A tyrosine ends the chain of profilin-1, offering an aromatic ring and a hydroxyl group beside the protein's first and last helices. This small actin-binding protein is the target here, and the binder is a 78-residue miniprotein.

Target sequence: MAGWNAYIDNLMADGTCQDAAIVGYKDSPSVWAAVPGKTFVNITPAEVGVLVGKDRSSFYVNGLTLGGQKCSVIRDSLLQDGEFSMDLRTKSTGGAPTFNVTVTKTDKTLVLLMGKEGVHGGLINKKCYEMASHLRRSQY

Starting binder: SEEEEILKQIPEKYQKKFRRFLEKAKKKGKDISMILSLMKGLAEGEDREKFAKNFRNIMSFFMSSLGFSEEEKEEILQ

Structure prediction before any mutation:
Amino acid sequence: MAGWNAYIDNLMADGTCQDAAIVGYKDSPSVWAAVPGKTFVNITPAEVGVLVGKDRSSFYVNGLTLGGQKCSVIRDSLLQDGEFSMDLRTKSTGGAPTFNVTVTKTDKTLVLLMGKEGVHGGLINKKCYEMASHLRRSQY
Amino acid sequence: SEEEEILKQIPEKYQKKFRRFLEKAKKKGKDISMILSLMKGLAEGEDREKFAKNFRNIMSFFMSSLGFSEEEKEEILQ
């Protein structure tokens, strides 16, 4: 799993994102690599279960958490062939800024990205989708 | 050296290509430590066979990240 940190460094390199992770979702879900000391490193098996679970409607009403960070679901195509992506926005209290998040799914992983303040969700989606496409072409 | 040990773990048909890549990346002043760490981790991991099968795709991806043009990538991977 040590080699997966290179993918995190790649995702973080252009300065548009504040957090990134690659998470295994099969069998015993676990974080394979993430930005240390941030949010996604704390993603739990239960949170992975919500992301890849068959219930695709409850989280629109209730939201979900990622590493304990509450998020609203904007659009879910995570299990949809040809898309395999989900767009979210962090929830905040007290007027703190919110951030755009994308989750994409490959054969073995979930790729998660969180943008910095003011970074457009379309950019985050594109970055995450392109990484997932690469991993799929490399049979991950 | 660490570079030589990693080279021995990649498919023989790609070893010269990887040397060319490393030399050109160093000339461009790029930090290659991330790529070497990735190659080592994947070559030693459970998916070693998939790494070898997909070596070209993985190389091409990281060459793009380091600013190599499509022409440069084709020259290196040819």

Every structure and binding outcome below comes from computation, and none has been measured. Each variant is made from, and compared with, the best binder so far, called the parent sequence.

What does Met34Val + Ile58Met + Phe61Ile do to the starting binder?

Result: The combination is predicted to weaken binding. It changes hydrophobic side chains in binder helices 3 and 4, but neither version can be placed reliably on the target, so contacts offer no explanation.

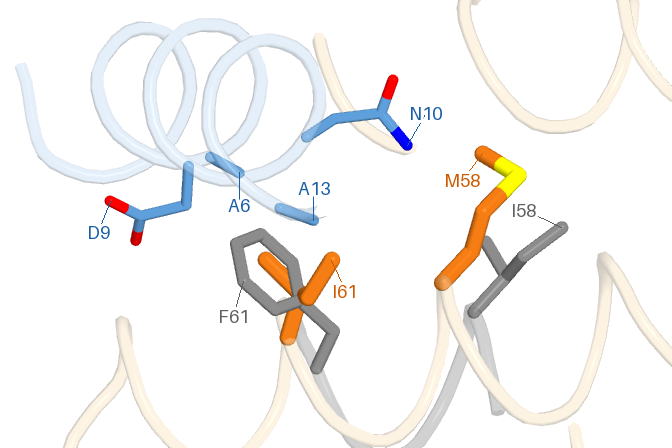
Phe61Ile and Ile58Met (old side chains gray, new orange) near target Ala6, Asp9, Asn10 and Ala13 (blue), with the old binder laid onto the new pose. Here and below, any dashes link polar atoms that lie close in one sampled model; some don't hold up in repeat predictions, and the text doesn't count them.

How does Leu42Ile, in helix 3, fare?

Result: Computed binding goes up, and this becomes the parent sequence. Ile42 has no consistent target partner. Moving the side chain's branch nearer the backbone may alter how the binder's own helices pack.

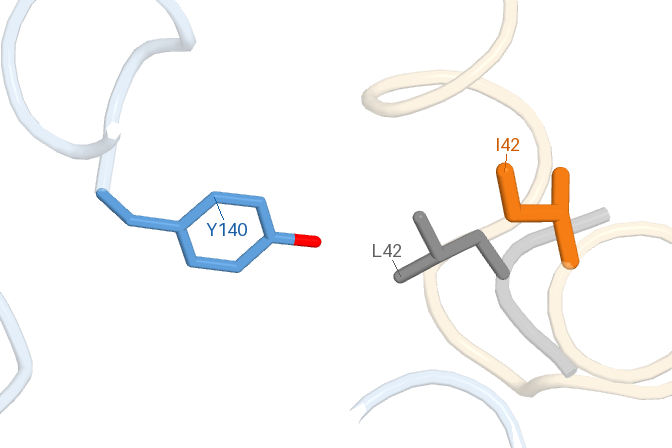
Leu42Ile with target Tyr140.

What follows from Tyr14Phe, in helix 2?

Result: This variant is expected to be a much stronger binder and is carried forward. Neither ring engages the target, yet the interface changes. Binder Ser37 now rests against target Ala6 and hydrogen-bonds to Asp9, while binder Leu38, Lys50 and Phe51 leave target Gly3, Gln139 and Tyr140, respectively. Removing the hydroxyl may act indirectly, through the binder's fold.

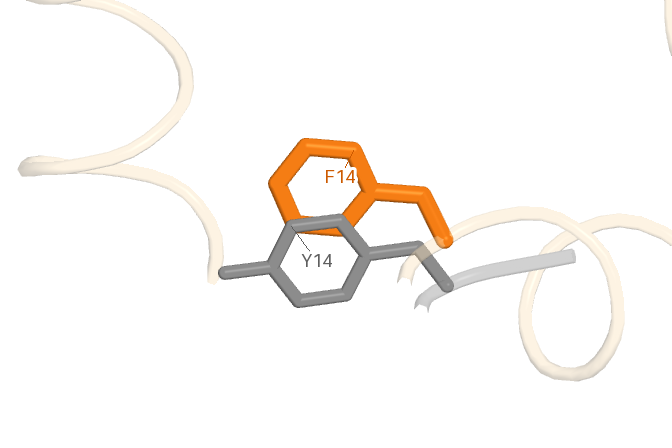
Tyr14Phe, with no target residue close enough to draw.

Does Glu44Ala + Ile58Leu change the prediction?

Result: Computed binding drops sharply. In the parent sequence, Glu44 only grazes target Ala2, and Ile58 brushes target Tyr7, His134 and Ser138. The variant has no dependable placement, and either the lost charge or the altered branching could be responsible.

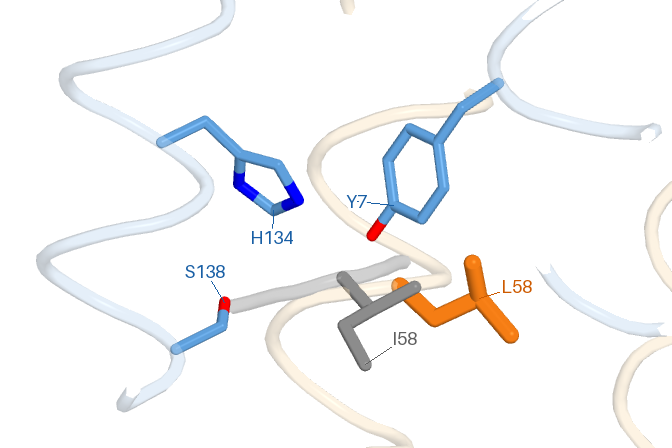
Ile58Leu near target Tyr7, His134 and Ser138, with the variant laid onto the earlier pose.

What about Ser65Gln, in helix 4?

Result: The edit is expected to hurt. The longer glutamine keeps serine's hydrogen bond to target Asn10 and also packs against that residue, as binder Phe61 now does. However, binder Leu38 loses target Ala6, which may outweigh those gains.

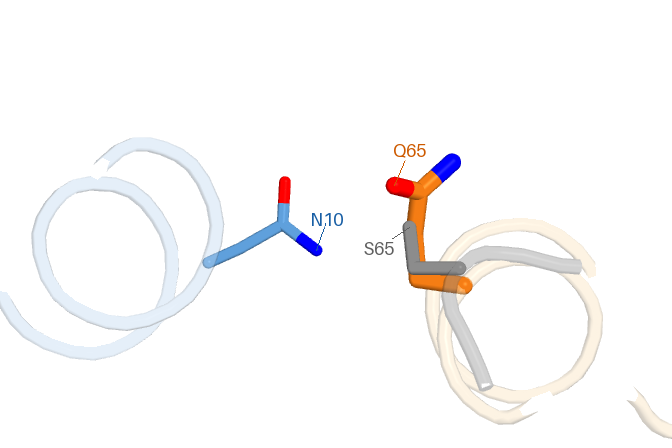
Ser65Gln with target Asn10.

How does Ile35Ser + Ile58His compare?

Result: It underperforms badly in silico. Two hydrophobic side chains become polar, one with no lasting target contact (position 35) and one lightly touching target Tyr7, His134 and Ser138 (position 58). No reliable complex emerges, and the two effects cannot be separated.

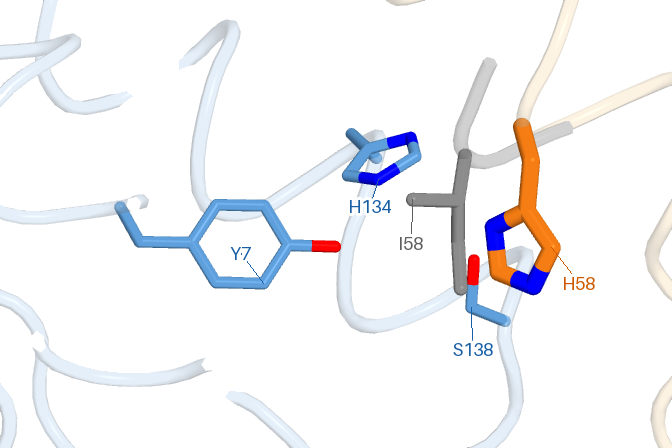
Ile58His with target Tyr7, His134 and Ser138.

What does Met34Gln do?

Result: It is predicted to weaken binding greatly. Methionine lies against target Asn10; glutamine keeps that contact, adds Asp9 and hydrogen-bonds to the Asp9 backbone. Binder Leu38 and Phe61 pick up target Gly3 and Asn10, but binder Ser37 loses target Ala6 and Asp9. The new hydrogen bond apparently cannot pay for this rearrangement.

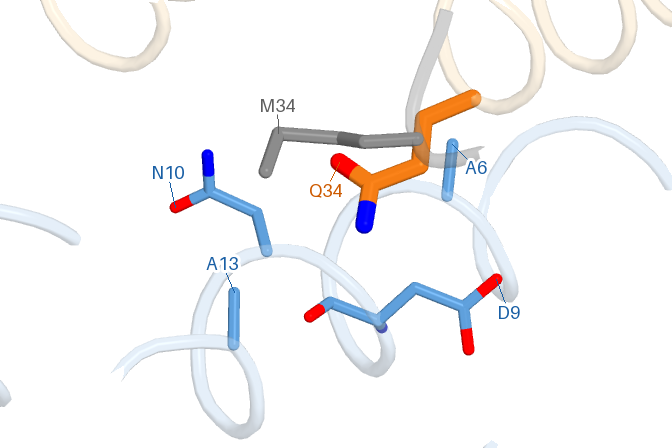
Met34Gln with target Ala6, Asp9, Asn10 and Ala13.

What is the effect of Ile10Leu, in a binder loop?

Result: Computed binding falls steeply. Neither side chain holds the target, yet binder Ser37, Leu38 and Phe61 change contacts just as in the previous variant. The loop may influence how the contacting helices sit.

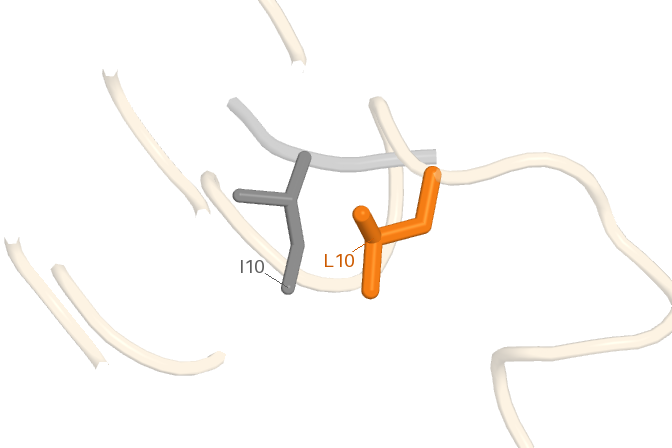
Ile10Leu, with no target residue in drawing range.

How does Ser37Thr + Leu38Ile + Phe62Leu perform?

Result: A much weaker binder is expected. All three positions touch target Ala6 in the parent sequence, with Ser37 also bonding to target Asp9 and Phe62 covering target Tyr7 and Asn10. The variant cannot be positioned with confidence. Adjacent beta-branched residues may strain helix 3, or the lost ring may matter.

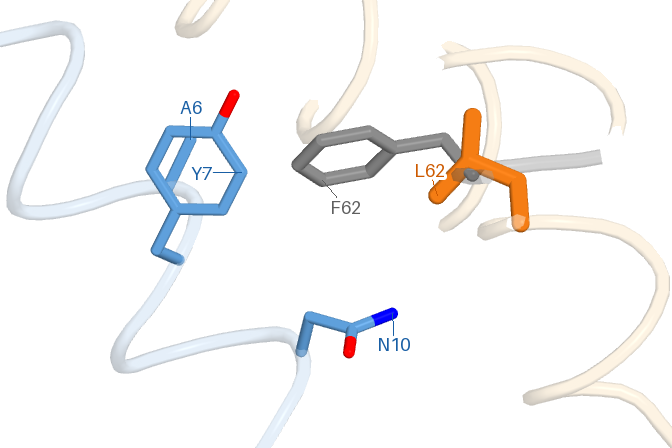
Phe62Leu with target Ala6, Tyr7 and Asn10.

What happens with Met34Gln + Ile58His + Ser65Gln?

Result: Together they are predicted to strengthen binding, and all three are kept. Gln34 extends methionine's contact with target Asn10 to Ala13, His58 turns a glancing touch into packing on target His134, and Gln65 retains the hydrogen bond to target Asn10. Binder Leu38 gains target Tyr7 and Asn10, and binder Ile42 also reaches Tyr7. Binder Ser37 releases target Ala6 and Asp9, and binder Asp47 loses its hydrogen bond to target Tyr140.

Each edit previously appeared in a losing variant. Their joint success suggests that they suit a different fit, in which hydrophobic side chains cover target Tyr7 and polar ones meet the surrounding surface.

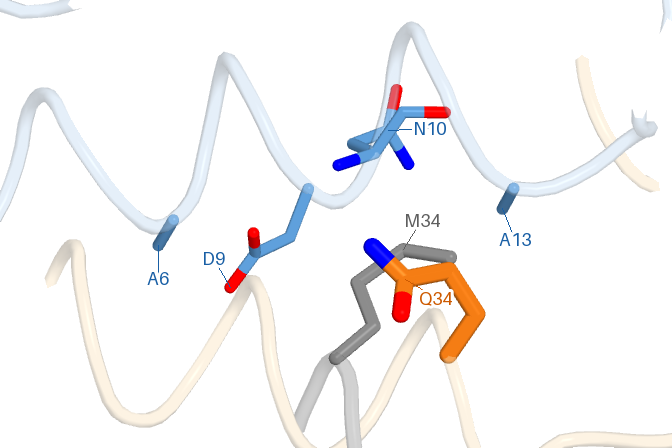
Met34Gln amid target Ala6, Asp9, Asn10 and Ala13.

What comes of Ile35Ser + Phe62Ile?

Result: Computed binding is about unchanged, and the parent sequence stays. In this background neither position contacts the target consistently, before or after editing. Binder Gln34 loses target Asn10 at no evident net cost.

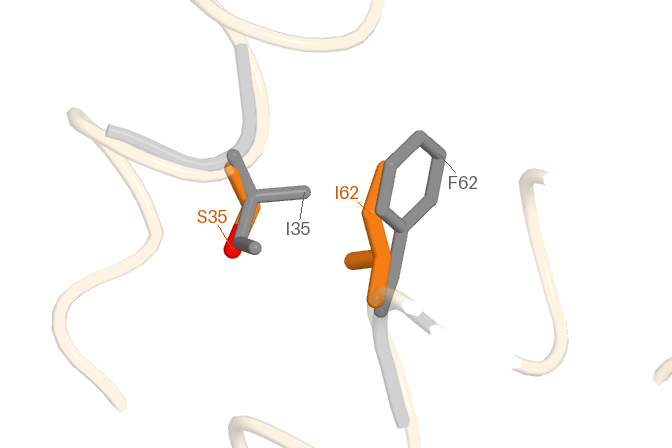
Ile35Ser and Phe62Ile, with no target residue near enough to show.

And Ile6Val + Ile35Ser + Phe62Ile?

Result: This variant outperforms the parent sequence in silico and replaces it. None of the edited positions engages the target, and binder Gln34 again loses target Asn10. Only Ile6Val, in helix 1, distinguishes it from the previous variant, so the smaller valine appears to help in this setting, perhaps through internal packing.

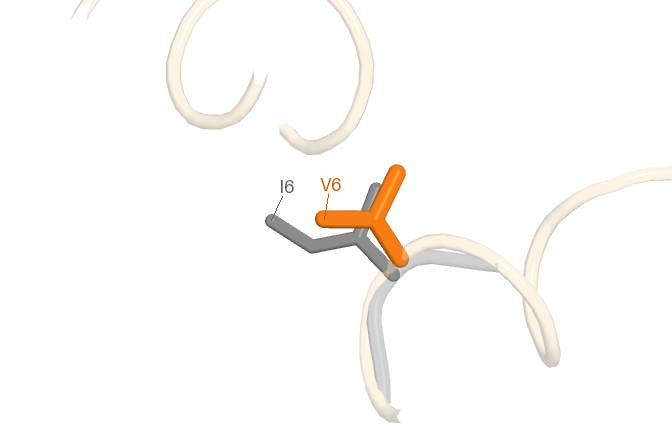
Ile6Val, with no target residue close enough to draw.

What does Ile42Met + Glu46Phe + Asn57Leu bring?

Result: It is expected to hurt considerably. Met42 keeps target Tyr7 and adds Ala6. In a binder loop, Glu46 packs against and hydrogen-bonds to target Tyr140, whereas Phe46 moves to target Gly3 and Trp4. Asn57 makes backbone-mediated hydrogen bonds with target His134 and Arg137, whereas Leu57 simply lies against target His134, Ser138 and Tyr140.

The binder shifts, forming hydrogen bonds from its Gly45, Asn54 and His58 to target Gly3, Tyr140 and Tyr7, respectively, while binder Gln34 and Leu38 leave target Ala13 and Tyr7. The original polar contacts plausibly held a better alignment, though no edit is tested alone.

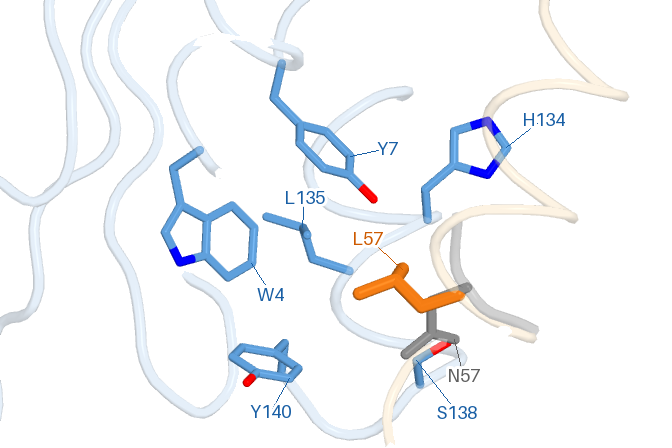
Asn57Leu near target Tyr7, His134, Ser138 and Tyr140, with the old binder laid onto the new pose.

How does Gln65Glu fare?

Result: Computed binding goes down. Both side chains hydrogen-bond to target Asn10, so the contacts do not explain the difference. A charged group may be costlier to withdraw from water here.

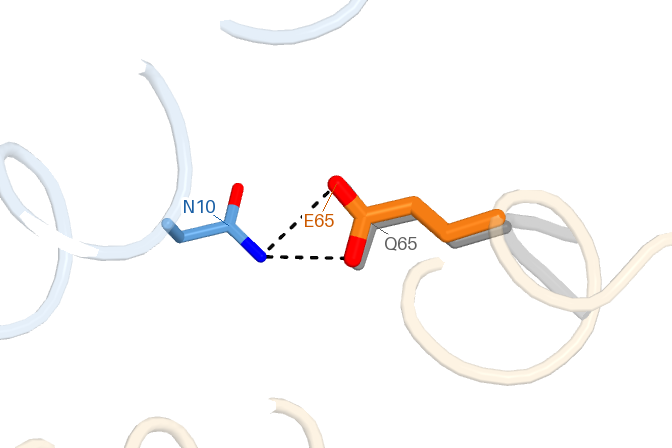
Gln65Glu with target Asn10.

What is predicted for Phe61Tyr?

Result: Binding is expected to stay about level, and the edit is not adopted. Either ring sits against target Met131 and His134, suggesting that the added hydroxyl is tolerated but contributes little.

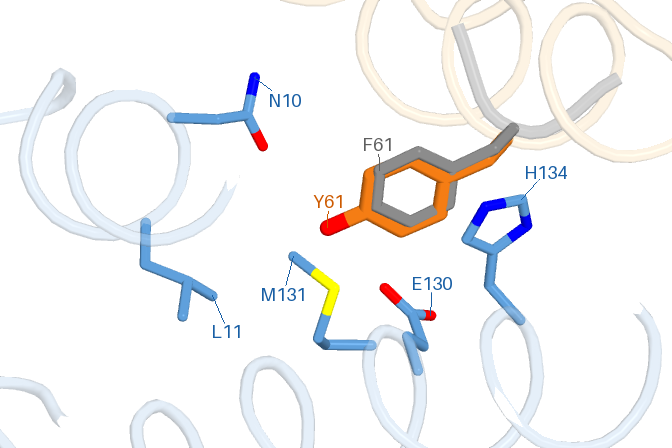
Phe61Tyr with target Asn10, Leu11, Glu130, Met131 and His134.

What does Lys50Leu, in helix 4, do?

Result: It roughly matches the parent sequence in silico, so lysine stays. Leucine removes a positive charge near target Lys108 and preserves packing on target Tyr140. The repulsion may be minor, with a hydrocarbon chain sufficient for the contact.

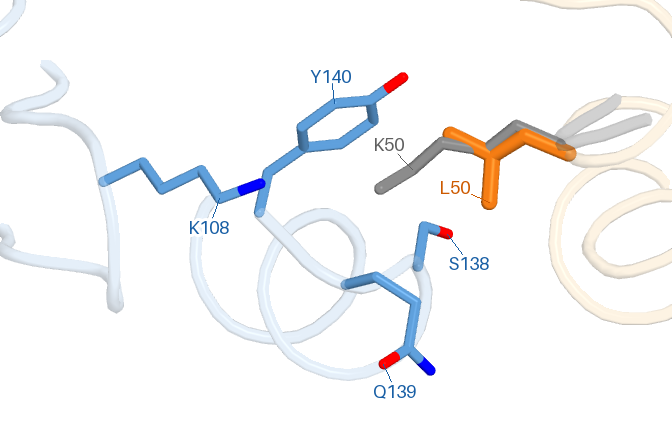
Lys50Leu with target Lys108, Ser138, Gln139 and Tyr140.

How does Gln9Leu + Ala52Pro perform?

Result: The pair is predicted to strengthen binding and is kept. Neither position, in helices 1 and 4 respectively, has a regular target partner before or after. An effect on the binder's shape is possible, but the contacts give no explanation, and neither edit can be credited alone.

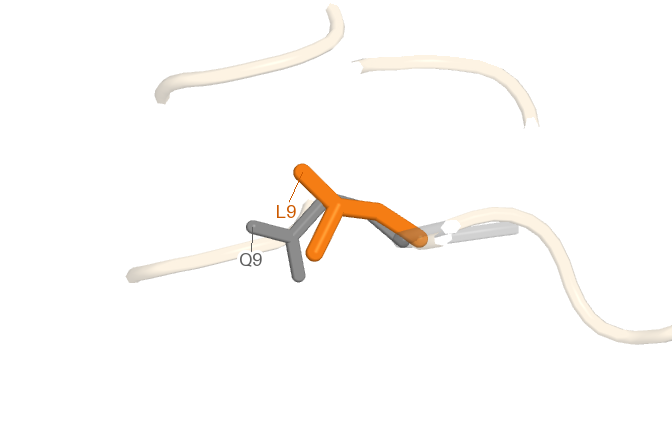
Gln9Leu, with no target residue in drawing range.

The best design overall carries Ile6Val + Gln9Leu + Tyr14Phe + Met34Gln + Ile35Ser + Leu42Ile + Ala52Pro + Ile58His + Phe62Ile + Ser65Gln. It is expected to be a far stronger binder than the starting one, and its interface is modelled with confidence.

Final binder: SEEEEVLKLIPEKFQKKFRRFLEKAKKKGKDISQSLSLMKGIAEGEDREKFPKNFRNHMSFIMSQLGFSEEEKEEILQ

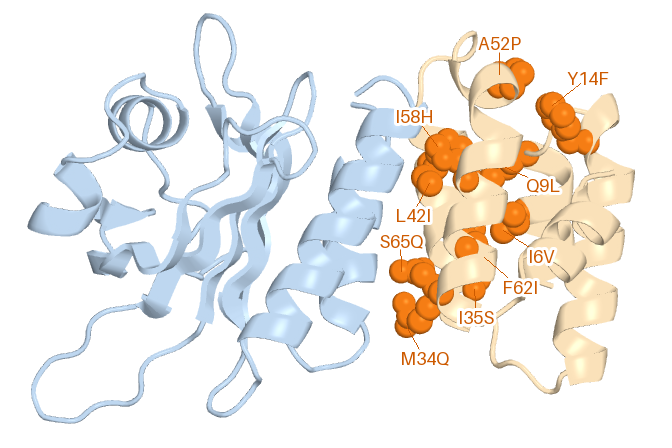
The final complex, with the target pale blue, the binder pale orange and side chains that differ from the start as orange spheres.

The predictions favor a binder that spans profilin-1's first and last helices. Against the first, they favor aliphatic Leu38 and Ile42 over target Tyr7, flanked by Gln34 on target Ala13 and a neutral Gln65 hydrogen-bonding to target Asn10. Against the last, they favor an aromatic ring at binder position 61 on target Met131 and His134, with binder His58 packing against and hydrogen-bonding to that same histidine. Toward the target's tail, polar side chains are preferred: binder Asn57 and Asn54 bond to the backbone of target Arg137 and Ser138, and binder Glu46 bonds to target Tyr140. Lysine or leucine at binder position 50 can pack on that tyrosine.

The predictions argue against a negative charge at binder position 65, and against the combinations that remodel positions 37, 38 and 62 or put hydrophobic replacements at 42, 46 and 57. Away from the interface, they favor binder Val6, Ile10 and Phe14. They support Gln34, His58 and Gln65 as a set, since either glutamine introduced alone is predicted to weaken binding.